User: The target is a serine/threonine protein kinase from Roseibium sp. RKSG952, possibly just one domain.

Target sequence: MFLSAGPANADAACPLPEDGVWVNPYAKRKEITRIEIESTCQDGTVRARVRAFTSCSPRDCKWGWTDADLRERGGLRVDLVGFLGTKAMTLTRFGNLLDAHVIDKPHDPDIAAQETTYNLIKK

Starting minibinder: SSLDEFLALRAEAAALVRRTLDEDDLDEFESRAADFLQENGGDPEARRRFRRYFRAWYRLKRAERRRR

The predicted pose of the binder on its target:
């Protein structure tokens, strides 16, 4: 039996080092306050899902659990869909720091995308 | 009143989400609806914008769930 598997599949330990709750204690209005990452391992395959929260009133707005893609060189890629647009996110862990590169893509194609980078701390 | 009409729209949308999506999606919707009401109130213009935003979000969430 010949199965082709990449190195990442052969190393499918769970949880991923990205797993956990990552907080931005300095979030301004509408900025990301928290990113949560959960991974599972099934039959040598690692799957991850991500949710995020933004500063809203009366409580944070939730960007609900969404399946993430594992990047070849490490990190996660996920698109979080909201009312006015989608957050296209690339998440990269550096120890206790999570770098979140976010492109806010309005659903209206006539409105320009906005790019923001966040540095979140492991809770 | 205008506020009553917004609250009715919000309740109708929540019921649809509860029937067709999961509890995580319902909580996501409620956080967005609460923020929208706080920022915009329930006037007729705000209500029309909310309905449009909800329909766009709902369509995309349904499509996402079908892919799983």
């Amino acid at each position: 039996m010949f199965l082709s598997a990449g190195p990442a599949n052969a190393d499918a330990a769970c949880p991923l080092p990205e797993d956990g709750v990552w907080v931005n204690p300095y979030a301004k209005r509408k900025e990301i306050t928290r990113i949560e990452i959960e991974s599972t391992c099934q039959d040598g395959t690692v799957r991850a899902r991500v949710r995020a929260f933004t500063s809203c009133s009366p409580r944070d707005c939730k960007w609900g659990w969404t399946d993430a893609d594992l990047r070849e060189r490490g990190g996660l890629r996920v698109d979080l869909v909201g009312f006015l647009g989608t957050k296209a996110m690339t998440l990269t862990r550096f120890g206790n720091l999570l770098d979140a590169h976010v492109i806010d893509k309005p659903h209206d194609p006539d409105i320009a995308a906005q790019e923001t980078t966040y540095n979140l701390i492991k809770k | 009143s205008s506020l009553d009409e917004f609250l009715a729209l919000r309740a109708e949308a929540a019921a649809l989400v509860r029937r067709t999506l999961d509890e995580d999606d319902l909580d996501e919707f409620e956080s967005r609806a609460a923020d929208f009401l706080q920022e915009n109130g329930g006037d007729p213009e705000a209500r029309r914008r909310f309905r449009r935003y909800f329909r766009a979000w709902y369509r995309l969430k349904r499509a996402e769930r079908r892919r799983r």

Model: No experiment stands behind these structures or binding outcomes; all are predictions.

User: Binder Phe29 rests against the target's Phe83. Is F29Y a predicted downgrade from the starting design?

Model: No, an upgrade, and it becomes the incumbent. Tyr29 keeps the aromatic contact, while binder Glu64 gains a hydrogen bond to target Thr66. The contacts leave it unclear how the added hydroxyl helps.

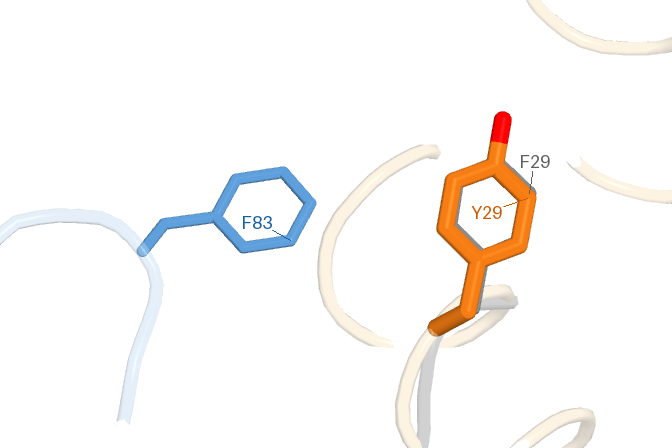
F29Y beside target Phe83, with old side chains gray, new ones orange and target residues blue. These views use one predicted model apiece and draw its polar contacts as dashes; the text goes by what most predictions agree on, which may be fewer bonds.

User: Binder Glu28 contacts target Lys62, Trp63 and Gly64, Ser31 meets target Cys61 and Lys62, and Ala56 grazes target His107. Classify the predicted effect of E28Q+S31T+A56V: enhancing, neutral or detrimental?

Model: Strongly detrimental. Val56 reaches target His107, but Gln28 keeps only a bond to the target's Lys62 backbone, which binder residues 31 and 32 release as Thr31 turns toward target Arg59. Disturbed bonding along this strand may be the cost.

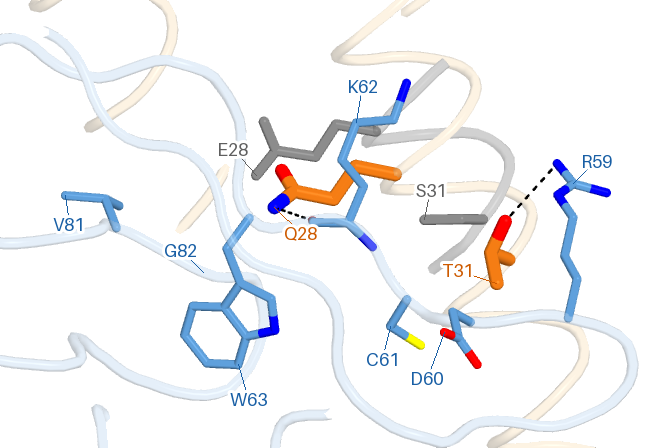
E28Q and S31T near target Arg59, Cys61, Lys62 and Trp63.

User: Binder Trp57 covers target Val81, Gly82 and Phe83. After W57F, does predicted binding go down?

Model: Yes, sharply, and the model finds no reliable placement. In this background, the smaller ring may leave too little nonpolar contact.

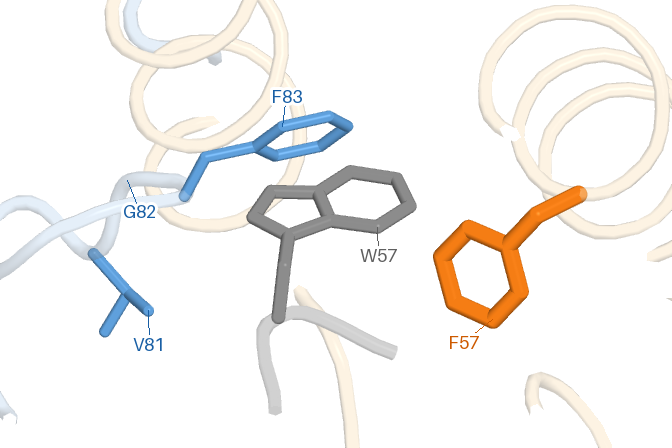
W57F overlaid on the earlier pose, beside target Val81, Gly82 and Phe83.

User: Binder Arg32 lies against target Cys61, Trp63 and Phe83 and bonds to the Lys62 backbone; binder Glu28 and Ala56 sit as before. Is the predicted effect of E28Q+R32Q+A56V positive, negative or null?

Model: Positive, giving a new incumbent. Gln28 and Gln32 keep the old backbone bonds and add others to target Val81 and Phe83, respectively, while Val56 meets target His107. Amides can both donate and accept hydrogen bonds, which probably suits exposed backbone. E28Q and A56V fared badly alongside S31T, so context matters.

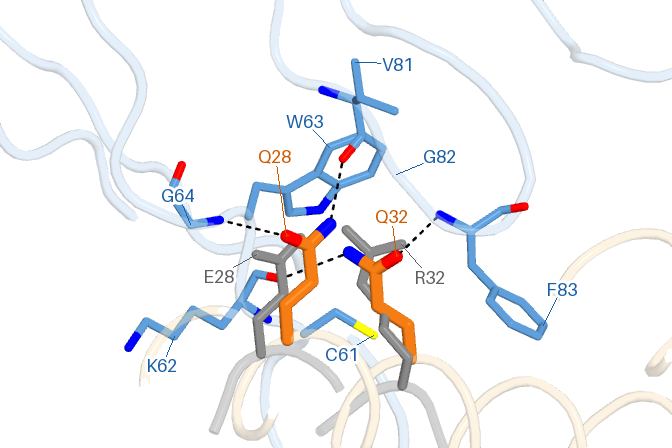
R32Q and E28Q among target Lys62, Gly64, Val81 and Phe83.

User: Binder Ser2 has no stable contact, Gln38 touches target Ser57, and Trp57 still covers target Val81 to Phe83. How does S2D+Q38H+W57F compare with the incumbent in predicted affinity?

Model: It outperforms and replaces it. Asp2 stays free and His38 keeps target Ser57. Phe57 retains target Gly82 and Phe83, while binder Lys61 takes up target Val81. That cover, or the glutamines now bonding nearby, may explain why the smaller ring is tolerated here.

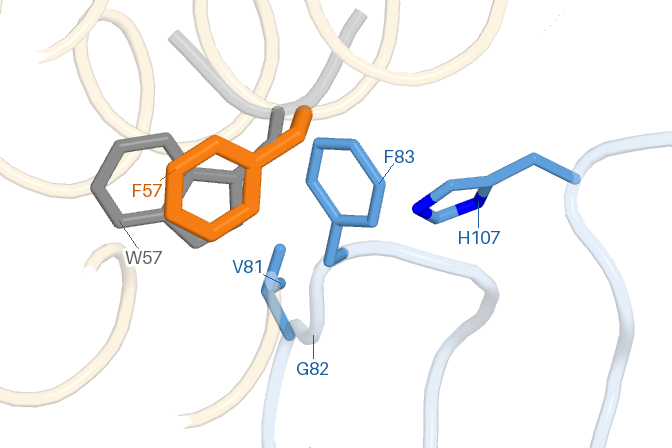
W57F near target Val81, Gly82, Phe83 and His107.

User: Binder Gln32 bonds to target backbone, Asp35 pairs with target Arg29 and Lys30, and Tyr53 touches target Phe83, Leu84 and His107. Does Q32L+D35G+Y53V lose predicted affinity?

Model: Yes, heavily, leaving no dependable pose. An amide, a charge and a ring vanish together, and glycine can weaken a helix, so the blame cannot be divided.

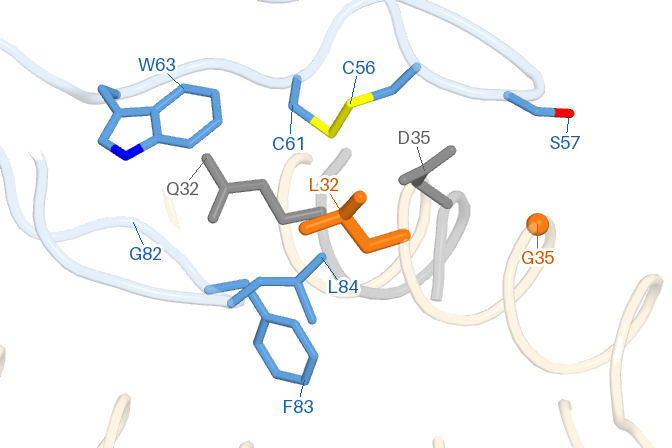
Q32L and D35G near target Ser57, Cys61, Phe83 and Leu84.

User: Binder Ala13 and Arg65 lack steady contacts, and Glu64 skims target Thr66, Asp79 and Val81. Should A13L+E64Q+R65K count as a predicted downgrade?

Model: No, essentially a lateral move, so the incumbent stays. Gln64 bonds to the target's Asp79 backbone, Lys65 brushes target Trp65, and binder Arg68 pairs with target Asp67. These peripheral contacts apparently add little.

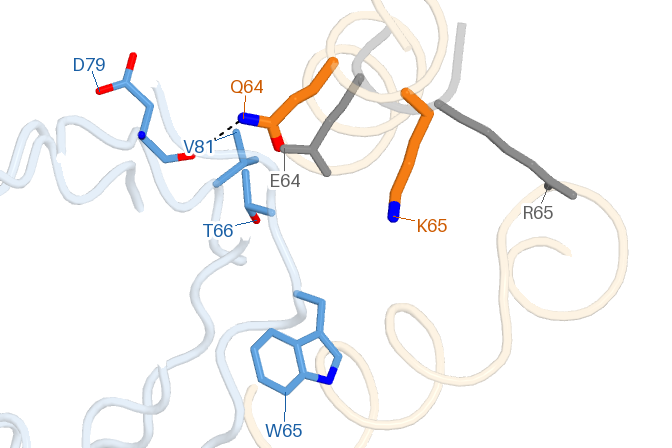
E64Q and R65K near target Trp65, Thr66, Asp79 and Val81.

User: Binder Tyr29 now only grazes target Phe83, Ser31 meets target Cys61 and Lys62, and Glu39 pairs with target Arg29 and Lys30. How would you classify the predicted effect of Y29F+S31T+E39D?

Model: Enhancing, and all three edits carry forward. Phe29 regains firm contact with target Phe83, Thr31 keeps serine's backbone bond this time, and Asp39 keeps both salt bridges. Binder His38 also bonds to target Arg29. The shorter acid may fit this basic loop better, though no edit is isolated.

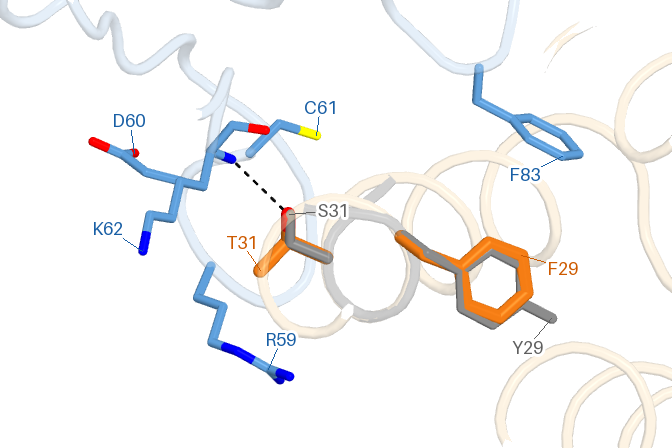
S31T and Y29F near target Cys61, Lys62 and Phe83.

User: Binder Asp27 pairs with target Lys62, Gln32 bonds to the target's Lys62 and Phe83 backbones, and Phe50 touches that Phe83. After D27S+Q32N+F50M, does modelled binding drop?

Model: Yes, a long way. Ser27 trades the salt bridge for a hydrogen bond, and Asn32, probably too short, misses target Trp63 and the Phe83 backbone. Met50 keeps its contact, but binder Tyr53 loses target His107 and Asp108.

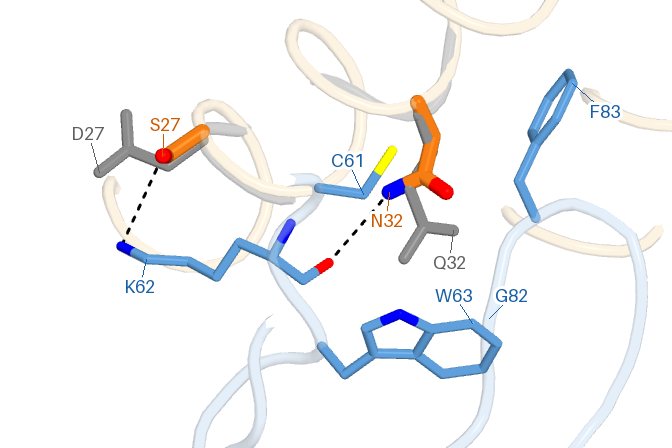
Q32N and D27S near target Lys62, Trp63 and Phe83.

User: Binder Leu60 leans on target Val81. Is the computed effect of L60I positive, negative or null?

Model: Negative. Ile60 still touches target Val81, and binder Lys61 even gains a bond to its backbone, so the contacts don't explain it. Isoleucine's branching near the backbone may suit this helix less well.

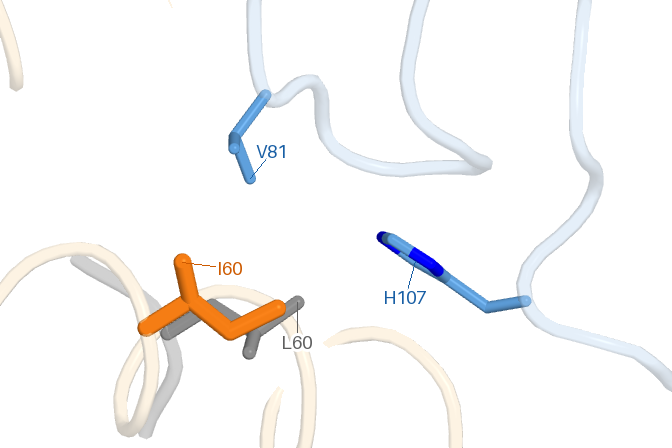
L60I near target Val81 and His107.

User: Binder Gln28 bonds to the target's Gly64 and Val81 backbones, Phe36 touches target Phe83 and Leu84, and Arg68 has no lasting partner. How does Q28R+F36V+R68F compare in predicted affinity?

Model: It falls far short, and the binder shifts. Arg28 merely brushes target Ser57, Val36 loses contact and Phe68 finds none. Arginine may be too long and positive beside target Lys62, and valine too small for the nonpolar patch.

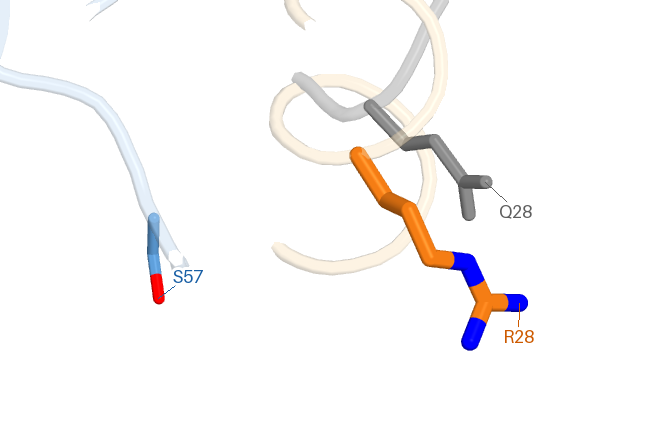
Q28R near target Ser57, with the old binder overlaid on the new pose.

User: Binder Phe36 touches target Phe83 and Leu84, Tyr53 touches those plus His107 and Asp108, and His38 meets target Arg29 and Ser57. Does F36H+H38S+Y53F lose predicted affinity?

Model: Yes, a great deal. His36 loses target Leu84, Ser38 loses target Arg29, and Phe53 loses target His107 and Asp108. Tyrosine's hydroxyl plausibly serves that polar rim, but any of these losses could matter.

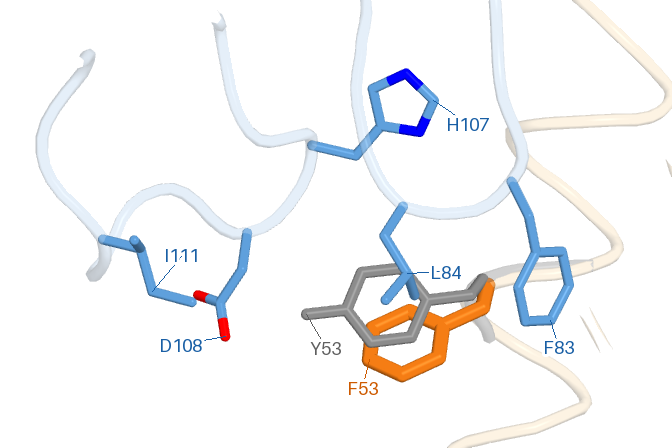
Y53F near target Phe83, Leu84, His107 and Asp108.

User: Binder Val56 sits against target His107. Is V56I a predicted downgrade?

Model: No, it is about level, and Val56 stays. Ile56 makes the same contact, so its extra carbon seems to find nothing useful.

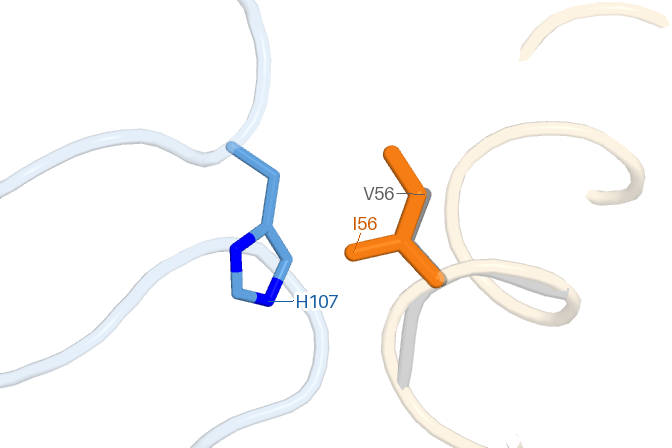
V56I beside target His107.

User: Binder Asp24 engages target Lys62, Gly64 and Trp65, Asp35 holds target Arg29, Lys30 and Ser57, and Phe54 touches target Phe83. Is D24I+D35S+F54Y computed to be enhancing, neutral or detrimental?

Model: Severely detrimental, with no trustworthy docking. Removing two acids that face basic residues is the likeliest cause, though Tyr54 may contribute.

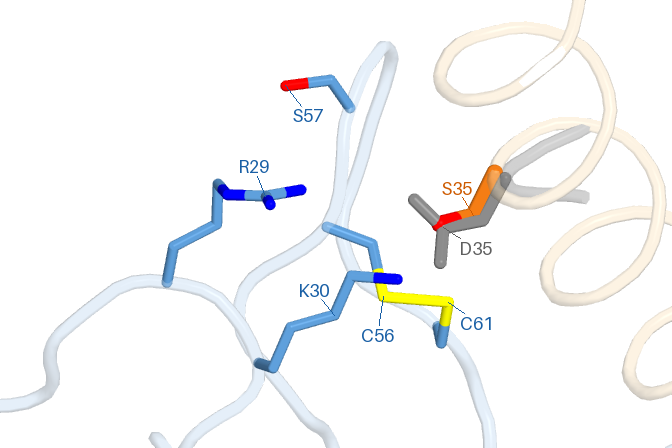
D35S near target Arg29, Lys30 and Ser57.

User: Binder Phe50 touches target Phe83. With F50M alone, does predicted binding go down?

Model: Yes, though less than with D27S and Q32N added. Met50 keeps the contact, but binder Tyr53 again loses target His107, suggesting that the rigid ring helps position its neighbor.

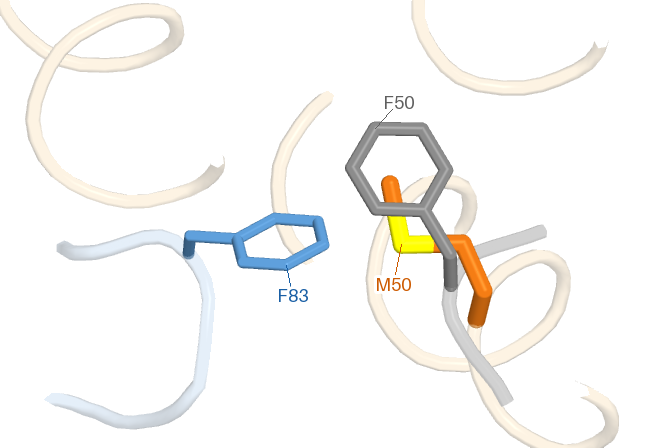
F50M beside target Phe83.

User: Binder Phe57 covers target Gly82 and Phe83. Is the predicted effect of F57H positive, negative or null?

Model: Strongly negative. His57 touches the same residues, but binder Asp24 and Asp35 each lose a bond to target backbone. A polar ring on this nonpolar patch may unsettle the whole fit.

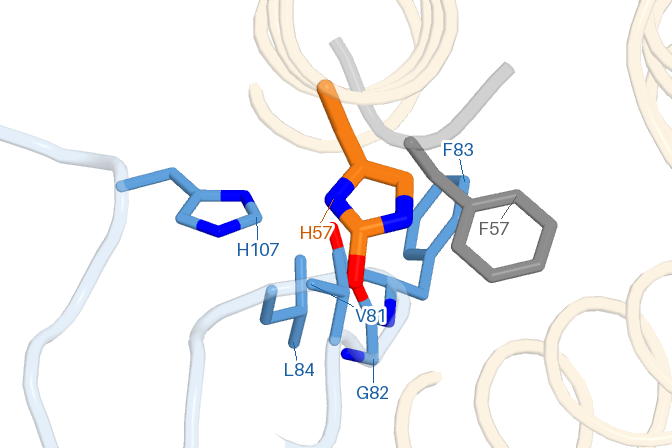
F57H near target Val81, Gly82 and Phe83.

User: Binder Asp24 pairs with target Lys62, Gln32 bonds to its backbone, and Phe50 touches target Phe83. How does D24N+Q32K+F50H compare in predicted affinity?

Model: It falls far below the incumbent, with no credible pose. It removes an acid and adds a positive charge near target Lys62, and puts a polar ring by target Phe83; each could hurt.

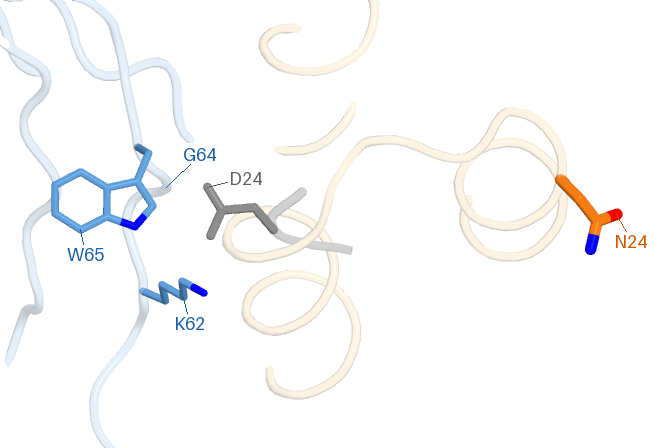
D24N overlaid on the earlier pose, near target Lys62, Gly64 and Trp65.

User: Binder Phe36 and Phe57 flank target Phe83, and Lys61 touches target Val81. Does F36L+F57R+K61I lose predicted affinity?

Model: Yes, drastically, and its placement is uncertain. Losing two rings and bringing a charge to the nonpolar patch is a plausible cause.

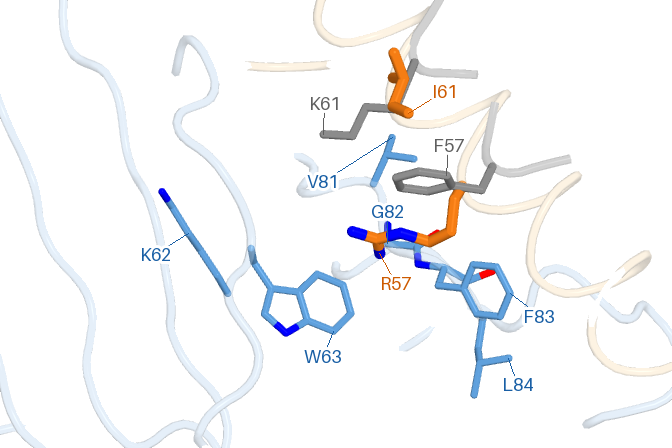
F57R and K61I overlaid on the earlier pose, near target Val81, Gly82 and Phe83.

User: Binder Leu3, in the first helix, has no regular target contact. Is L3R a predicted downgrade?

Model: No, a lateral move, and it is not kept. Arg3 also stays clear of the target, which probably explains the indifference.

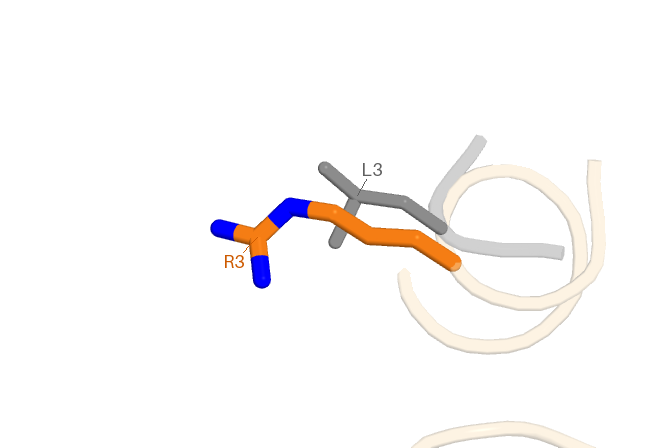
L3R, with no target residue close enough to draw.

User: Which design is best overall, and what does this target want?

Model: The incumbent formed by Y29F+S31T+E39D, which is predicted to bind far better than the start. It carries S2D+E28Q+S31T+R32Q+Q38H+E39D+A56V+W57F, with position 29 back to phenylalanine.

Final sequence: SDLDEFLALRAEAAALVRRTLDEDDLDQFETQAADFLHDNGGDPEARRRFRRYFRVFYRLKRAERRRR

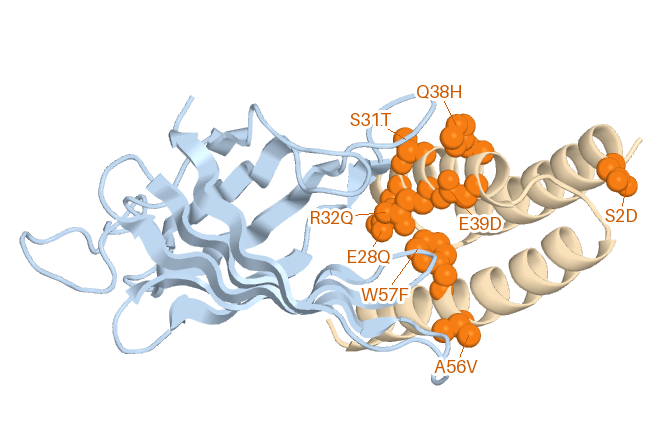
The final complex, with the target pale blue, the binder pale orange and side chains that differ from the start as orange spheres.

The predictions favor a polar grip from the binder's second helix: acids at 24 and 27 for target Lys62, and at 35 and 39 for target Arg29 and Lys30, with His38 alongside. Glutamines at 28 and 32 and a small hydroxyl side chain at 31 bond to exposed target backbone. Most of these were changed in groups, so their individual worth is inferred.

They also favor an aromatic cluster around target Phe83, built from binder Phe29, Phe36, Phe50, Tyr53, Phe54 and Phe57. At its edges, binder Leu60 suits target Val81, and valine or isoleucine at 56 suits target His107. Edits tried in the first helix and near the binder's tail show no clear value of their own.

Avoid histidine at 57, methionine at 50 and isoleucine at 60, each of which lowers predicted affinity alone. Be wary of removing the aspartates or placing positive charges at 28, 32 or 57, and judge each edit in context, since W57F fails in one background and belongs to an improvement in another.